How does a binder grip a surface made largely of methionines and other greasy side chains, broken up by serines, threonines and the occasional charge? Nonpolar groups need a close fit, while polar groups that lose their water need new partners. That was the problem this site on a Sphingomonas DUF3617 domain-containing protein posed for a nanobody.

The target sequence was: MAMGMRAFAAWFVPAAMLAAGAAQAGPIQPGLWEITSRVETISIPNAPPAVAQAMRGRPTSIRSCVTPDQAQQGPREMMKGDKSCTVTRYRMVGGAFDSEITCKRPTGTMTASSSGRYTPTSFTARSQTKATGQMAMAMTATLSGKRVGPCK

The starting nanobody was: QVQLVESGGGLVQAGGSLRLSCAASRRTGVIMEMAWFRQAPGKEREFVAKIIIFGDYTTYGDSVKGRFTISRDNAEYLVYLQMDSLKPEDTAVYYCAAEALRPPPFLGVFSEYWGQGTQVTVSS

Predicted structure:
Amino acid sequence: MAMGMRAFAAWFVPAAMLAAGAAQAGPIQPGLWEITSRVETISIPNAPPAVAQAMRGRPTSIRSCVTPDQAQQGPREMMKGDKSCTVTRYRMVGGAFDSEITCKRPTGTMTASSSGRYTPTSFTARSQTKATGQMAMAMTATLSGKRVGPCK
Amino acid sequence: QVQLVESGGGLVQAGGSLRLSCAASRRTGVIMEMAWFRQAPGKEREFVAKIIIFGDYTTYGDSVKGRFTISRDNAEYLVYLQMDSLKPEDTAVYYCAAEALRPPPFLGVFSEYWGQGTQVTVSS
């Protein structure tokens, strides 16, 4: 619901100050998250099909501390230390999210996009990554994450 | 986070050989591929060789094909560049690079890591 008023001249103008909404807490809880990724498809130019076959289906789990700032600000804060990358799209509303970043690296340009669903303590997503240049590849993956405790 | 440490650089006579090593930390993520690049003074960074860890698929830059060999020891933690029949034009700083599947939450990105570089000097 829009909050705020433009009450300078009209008795009927409910006005929302959506800027106040932009300061609200992030959609996920800060803490230690376990994130699991699985490669679903991968294509590497001029590589034999056996390379793609060897990479598919391998789950990888990492643990990452999500700080309060990262939980509130999302991908922009999460990528803050990587000046080669720009968040080109980010939306996280109503239990659904969508994001895209572009990175310019010495090896070429990489674009990654993800979409999925979240709760304060979990998420699932599908992602697509395309990299150009000397280390070119295209990949799709599934991701899932859950909060497993406080950061140590 | 993946950390890369190169070693094995030095001074060698033309026609000689050197073997470079790159050690990758196994703290987090899955290294998908590792590569060697080089940069001579005043030139852009040039691709030398890469190995895709799963399947051990290798590719080489045209200027080193047939003279250089990229390989790995066992897991994705050690990669070598054997450089044979060295020429003065191979003189450069050699960098190890890695692409690892290490997404932050909500982002399916590869992280790209670089070593500090090791100098190779080939004298006439």
């Amino acid at each position: 619901m829009a909050m705020g008023m433009r009450a300078f001249a009209a008795w009927f103008v409910p006005a929302a100050m959506l800027a106040a909404g932009a300061a609200q807490a992030g959609p996920i809880q800060p803490g230690l998250w376990e994130i699991t990724s699985r490669v679903e498809t991968i294509s590497i130019p001029n590589a034999p099909p056996a390379v793609a076959q060897a990479m598919r289906g391998r789950p990888t789990s990492i643990r990452s501390c999500v700080t309060p700032d990262q939980a509130q600000q999302g991908p922009r804060e999460m990528m803050k230390g990587d000046k080669s990358c720009t968040v080109t799209r980010y939306r996280m509303v109503g239990g659904a999210f969508d994001s895209e970043i572009t990175c310019k690296r010495p090896t070429g340009t990489m674009t990654a996009s993800s979409s999925g669903r979240y709760t304060p303590t979990s998420f699932t997503a599908r992602s697509q990554t395309k990299a150009t240049g000397q280390m070119a590849m295209a990949m799709t993956a599934t991701l899932s994450g859950k909060r497993v405790g406080p950061c140590k | 986070q993946v950390q890369l440490v190169e070693s094995g650089g030095g001074l060698v006579q033309a026609g000689g050989s050197l073997r470079l090593s790159c050690a990758a930390s196994r703290r987090t993520g899955v290294i998908m591929e590792m590569a060697w690049f080089r940069q001579a003074p005043g030139k852009e960074r040039e691709f030398v060789a890469k190995i895709i860890i799963f399947g051990d698929y290798t590719t080489y830059g045209d200027s080193v094909k047939g003279r250089f060999t990229i390989s790995r020891d066992n897991a994705e933690y050690l990669v070598y560049l054997q450089m044979d029949s060295l020429k003065p034009e191979d003189t450069a700083v050699y960098y190890c690079a890695a692409e690892a599947l290490r997404p932050p939450p909500f982002l399916g990105v590869f992280s790209e890591y670089w070593g500090q570089g090791t100098q190779v000097t080939v004298s006439s």

Every structure and outcome here came from computation, and none from measurement. Residues are numbered sequentially along each chain, without an antibody numbering scheme.

The first design carried Gly108Tyr, in the binder's CDR3 loop. The glycine had made backbone hydrogen bonds to target Ser114 and Thr129. The swap, it seemed, left predicted affinity higher, and this became the best design so far. The tyrosine kept the bond to Thr129, hydrogen-bonded to target Ser37 and lay against target Met139, Ala141 and Leu143. It probably helped by covering strand surface that glycine could not.

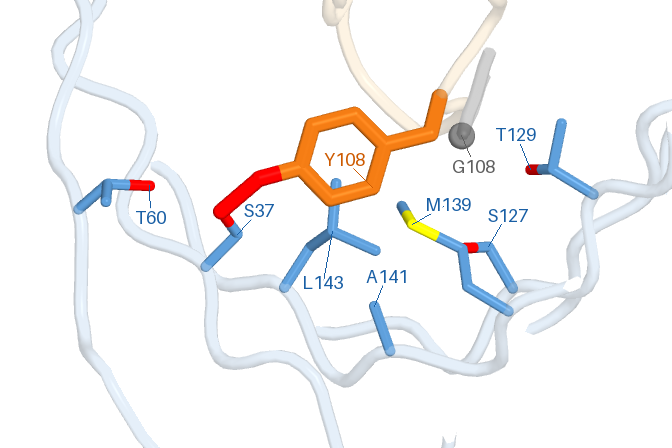
Gly108Tyr, with the old residue in gray, the new one in orange and target residues, including Ser37, Met139 and Leu143, in blue. Throughout, dashed lines are the polar contacts of just the one model drawn; the text follows the consensus of the predictions, so the two can differ.

Next came Val109Glu, replacing a CDR3 valine that rested on target Ile101 and Met110. The computed verdict was a large loss. The glutamate reached target Ser127 and Met139 instead, and neighboring binder Leu107 lost its hold on target Ile101 and Ala112. A hydrogen bond to that serine was presumably poor payment for putting a charge in such oily surroundings.

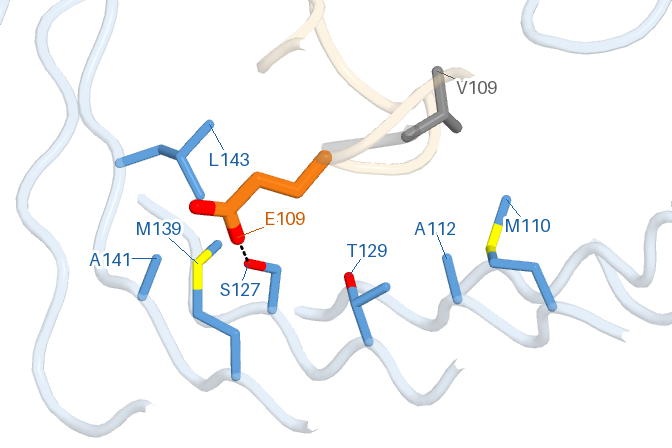
Val109Glu among target Met110, Ala112, Ser127 and Met139.

Arg102Tyr/Phe110Arg/Glu112Lys changed three CDR3 residues. Arg102 had only grazed target Met78 and Met79, Phe110 had sat among target Met110, Thr129, Met137 and Met139, and Glu112 had formed a salt bridge with target Arg105 and a hydrogen bond with target Thr107. This binder fell far short of the best design so far in predicted binding. It could not be placed reliably on the target, so its contacts were unknown. New positive charges near target Arg105 were a plausible cause, though no single swap could be blamed.

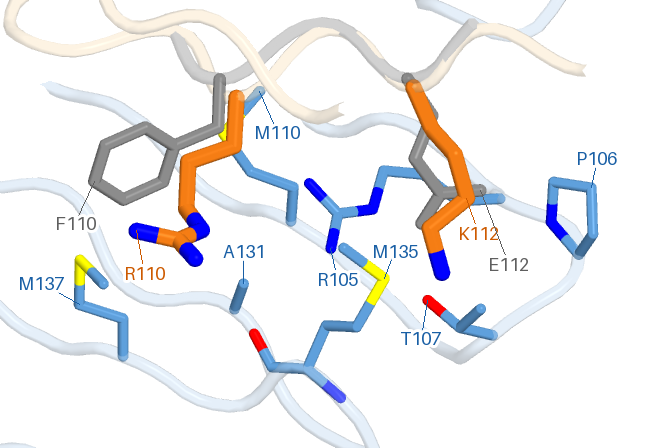
Phe110Arg and Glu112Lys laid onto the earlier design's pose, near target Arg105, Thr107, Met110 and Met137.

Pro103Ile/Phe106Gly/Ser111Arg stayed within the same loop. Pro103 had touched target Ile62, Phe106 had filled a pocket of target Ile28, Met92, Phe97, Tyr118 and Phe123, and Ser111 had lacked a lasting partner. The combination was neutral for predicted binding and was set aside. The isoleucine still met Ile62, the glycine kept only a backbone bond to target Ser114, and the arginine paired with target Asp82. That salt bridge may have offset the emptied pocket, or the ring may have mattered less than its contacts suggested.

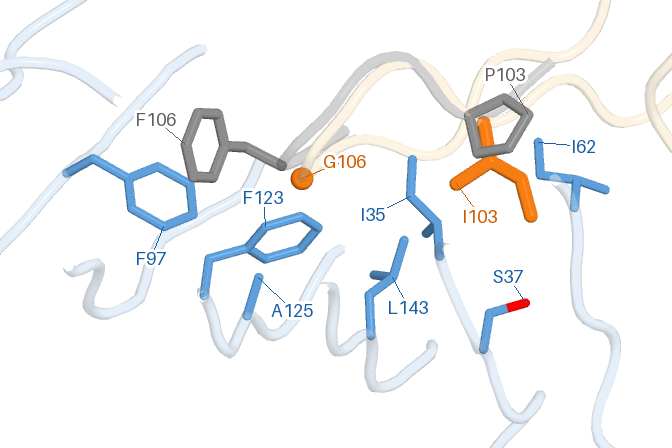
Phe106Gly and Pro103Ile beside target Ile62, Phe97 and Phe123.

Leu107Arg replaced a CDR3 leucine lying against target Ile101, Ala112 and Ser113. In the modelled complex, this was an affinity-reducing change. The binder adopted a different pose, with the arginine merely brushing target Ala10, Trp11, Met78 and Asp82. The leucine's largely nonpolar seat apparently could not house a long, charged side chain.

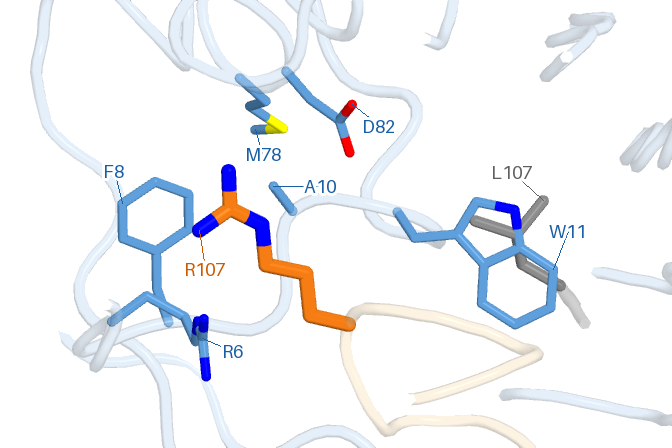
Leu107Arg, with the old binder laid onto the new pose, near target Ala10, Trp11, Met78 and Asp82.

Leu107Ile replaced the same leucine on target Ile101, Ala112 and Ser113. Predicted affinity came out higher, and the swap was carried forward alongside Tyr108. The isoleucine kept those partners and added target Ser114, while binder Tyr108 gained a backbone bond to target Ser127. Isoleucine branches close to the backbone and favors an extended chain, which may have suited a loop running along the target's strands.

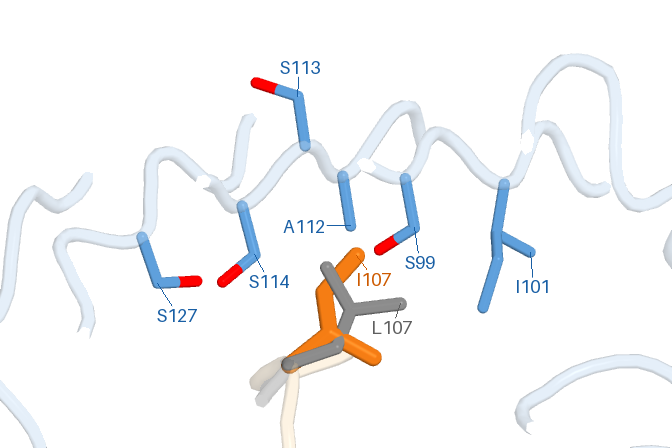
Leu107Ile against target Ile101, Ala112, Ser113 and Ser114.

Then came Pro104Leu/Phe106Met/Tyr108Ala, again in CDR3. Pro104 had skimmed target Ile35, Met78 and Leu143, Phe106 had occupied its hydrophobic pocket, and Tyr108 had covered target Ser37, Met139, Ala141 and Leu143. The verdict was a predicted gain, making this the best design so far.

The leucine made only glancing contacts, and the methionine took over the pocket of target Ile28, Met92, Phe97 and Phe123. The alanine retained target Leu143 and the backbone bonds to target Ser127 and Thr129, while binder Pro103 now reached target Ser37. So the tyrosine ring was dispensable in this company. The loop may have settled better as a whole, but the credit could not be divided among the swaps.

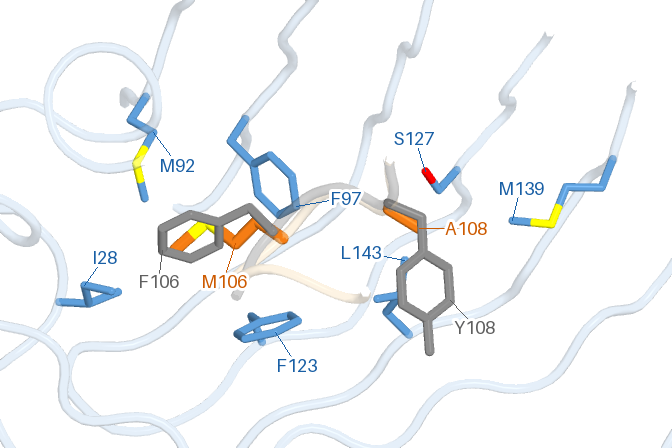
Phe106Met and Tyr108Ala with target Ile28, Met92, Phe97, Phe123, Ser127 and Leu143.

Met106Leu exchanged the new methionine in that same pocket. This binder roughly matched the best design so far in predicted binding, and methionine stayed. The leucine lost target Ile28 but kept Met92, Phe97, Phe123 and the backbone bond to Ser114 on the target. The pocket seemed tolerant of different hydrophobic shapes.

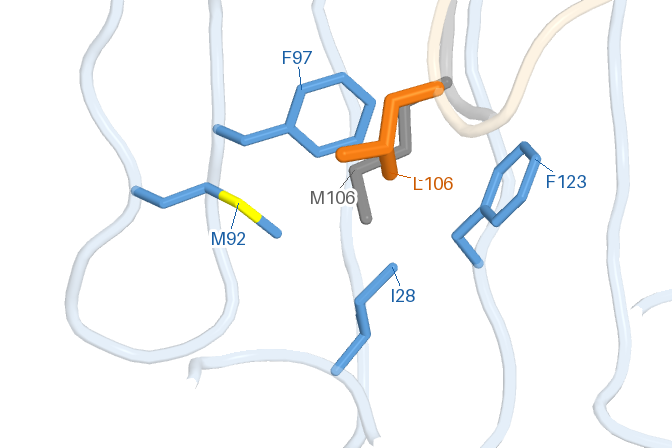
Met106Leu among target Ile28, Met92, Phe97 and Phe123.

Glu33Ile/Tyr57Gln/Val109Phe involved all three binding loops. In CDR1, Glu33 had lain against target Met135 and Met137. In CDR2, Tyr57 had bonded to the backbone of target Asn46 and covered target Ala47, Pro48 and Val51. Val109 had touched target Met110. Together the swaps were unfavorable for predicted binding. The isoleucine kept both methionines and the phenylalanine added target Met79, but the glutamine held only Pro48. Losing the tyrosine's contacts was a reasonable explanation, though that swap was never tested alone.

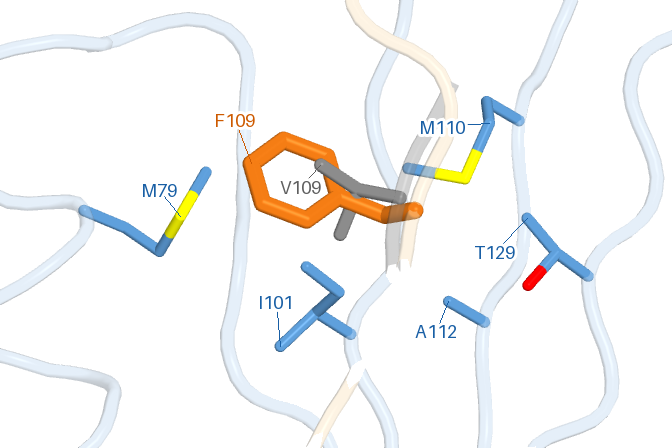
Val109Phe near target Met79, Ile101 and Met110.

Pro103Leu replaced the CDR3 proline resting on target Ser37 and Ile62. For the modelled complex, the change was affinity-neutral, and it was not kept. The leucine met the same residues, with contacts gained and lost elsewhere, which suggested that the proline's rigid ring was not essential.

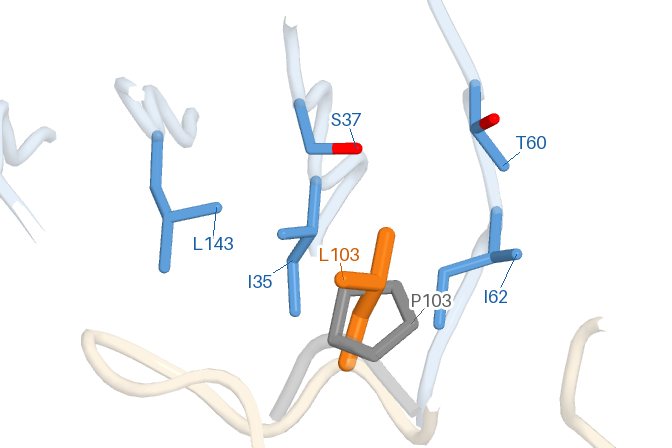
Pro103Leu beside target Ile35, Ser37 and Ile62.

Glu33Trp returned to the CDR1 glutamate on target Met135 and Met137. It appeared to leave predicted affinity far lower. The tryptophan touched only Met135, binder Met32 lost target Met137, and binder Glu99 lost both target Met135 and its salt bridge to target Arg105. Aromatic rings often suit methionines, but this one was probably too bulky to fit without disturbing its neighbors.

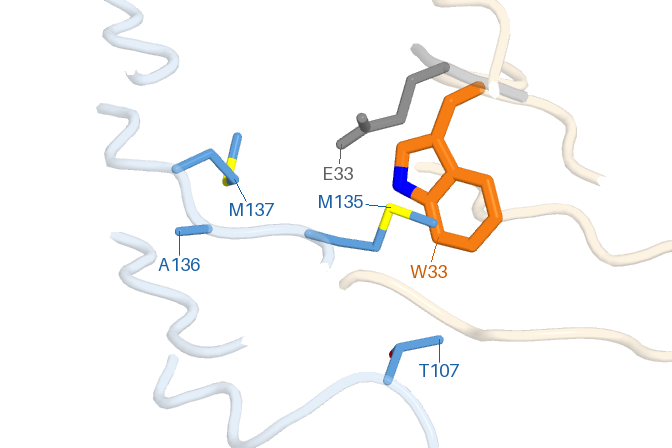
Glu33Trp with target Thr107, Met135, Ala136 and Met137.

Phe54Glu replaced a CDR2 ring that leaned on Ala54 and Met55 in a target helix. The computed verdict was neutral, and phenylalanine remained. The glutamate touched both residues too. Perhaps its methylene groups supplied the contact while its charge stayed in water.

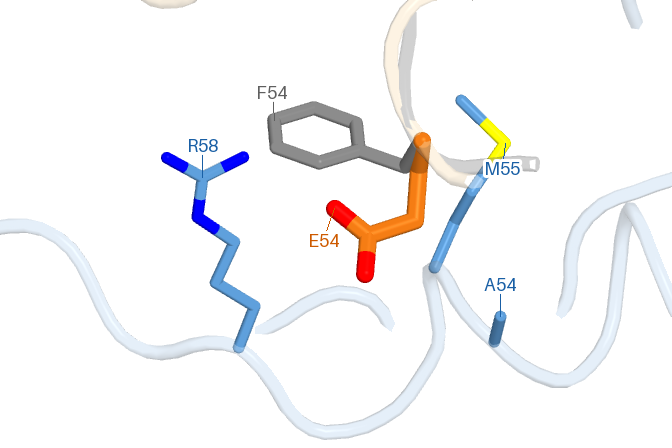
Phe54Glu beside target Ala54, Met55 and Arg58.

Glu112Arg reversed the charge of the CDR3 residue that paired with target Arg105 and hydrogen-bonded to target Thr107. In predicted binding, this binder trailed the best design so far by a wide margin. The arginine kept the bonds to Thr107, but the salt bridge vanished, as did the one from binder Glu99 to the same Arg105. Like charges probably repelled each other, which would also fit the earlier design containing Glu112Lys.

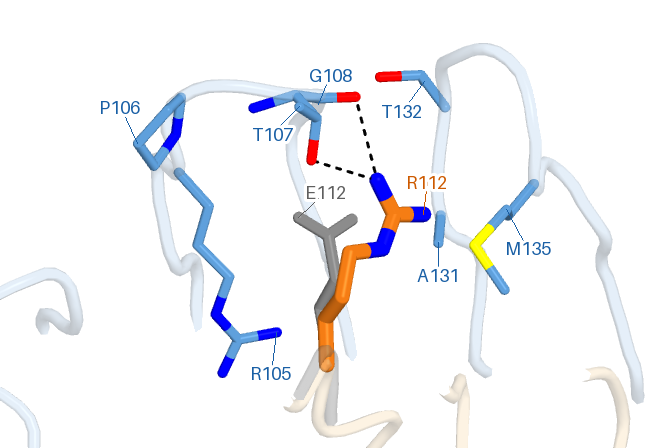
Glu112Arg near target Arg105, Pro106 and Thr107.

Phe110Tyr added a hydroxyl to the CDR3 ring surrounded by target Met110, Thr129, Lys130, Ala131, Met137 and Met139. It was neutral for predicted binding and was not adopted. The tyrosine kept a backbone bond to target Arg105, but of those packing partners only Met137 remained. The contacts did not explain why this cost so little.

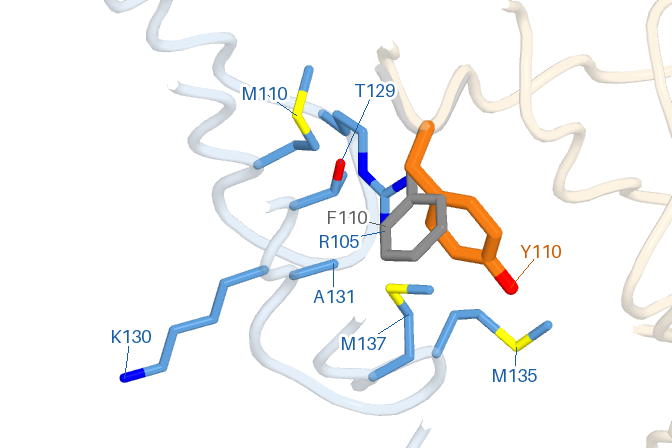
Phe110Tyr among target Arg105, Met110, Thr129 and Met137.

Pro103Asn/Val109Ile/Ser111Gly altered the CDR3 proline on target Ser37 and Ile62, the valine on target Met110, and a serine that just reached target Arg105. In the modelled complex, affinity was essentially unchanged, and the swaps were left behind. The asparagine traded packing for a hydrogen bond to Ser37, the isoleucine added target Met79, and the glycine found no consistent partner. Those gains may have balanced the packing lost here and elsewhere.

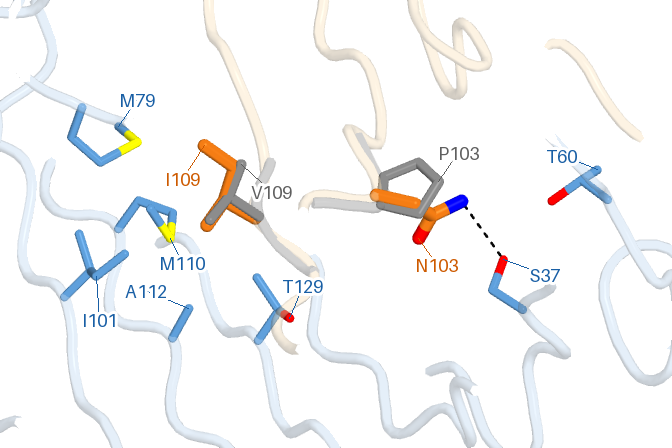
Val109Ile and Pro103Asn with target Ser37, Met79 and Met110.

The best design overall therefore carried Pro104Leu/Phe106Met/Leu107Ile/Gly108Ala relative to the starting nanobody. It was predicted to bind far better than the start, with a confidently modelled interface.

Its sequence was: QVQLVESGGGLVQAGGSLRLSCAASRRTGVIMEMAWFRQAPGKEREFVAKIIIFGDYTTYGDSVKGRFTISRDNAEYLVYLQMDSLKPEDTAVYYCAAEALRPLPMIAVFSEYWGQGTQVTVSS

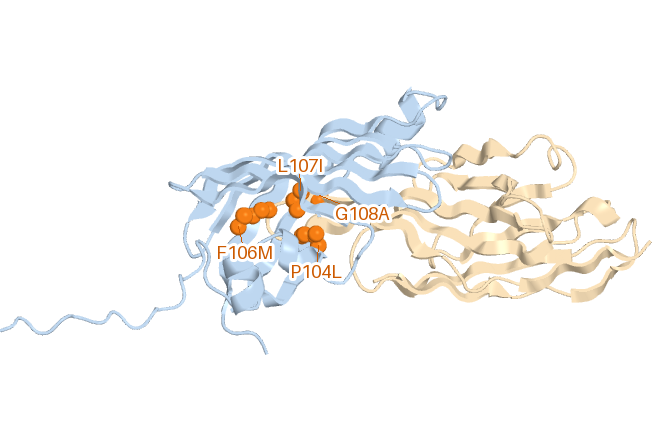
The final complex, with the target in pale blue, the binder in pale orange and the side chains that differ from the start as orange spheres.

So what did this target want? The predictions favored a hydrophobic CDR3 fastened to the target's strands by backbone hydrogen bonds from binder positions 106 and 108. They favored methionine or leucine in the pocket at 106, isoleucine at 107, a modest nonpolar residue at 109 and an aromatic ring at 110. At 108, tyrosine beat glycine, yet alanine served in the best combination, alongside Leu104 and Met106.

Around that core, they favored binder Glu99 and Glu112 facing target Arg105 and, less certainly, binder Tyr57 on the target loop around Pro48. Binder positions 54, 103 and 111 appeared forgiving. What they disfavored in the binder was arginine at 107, glutamate at 109, a positive charge at 112 and a bulky ring at 33. Charge seemed welcome where it had an opposite partner or could plausibly reach water, and costly within the hydrophobic core.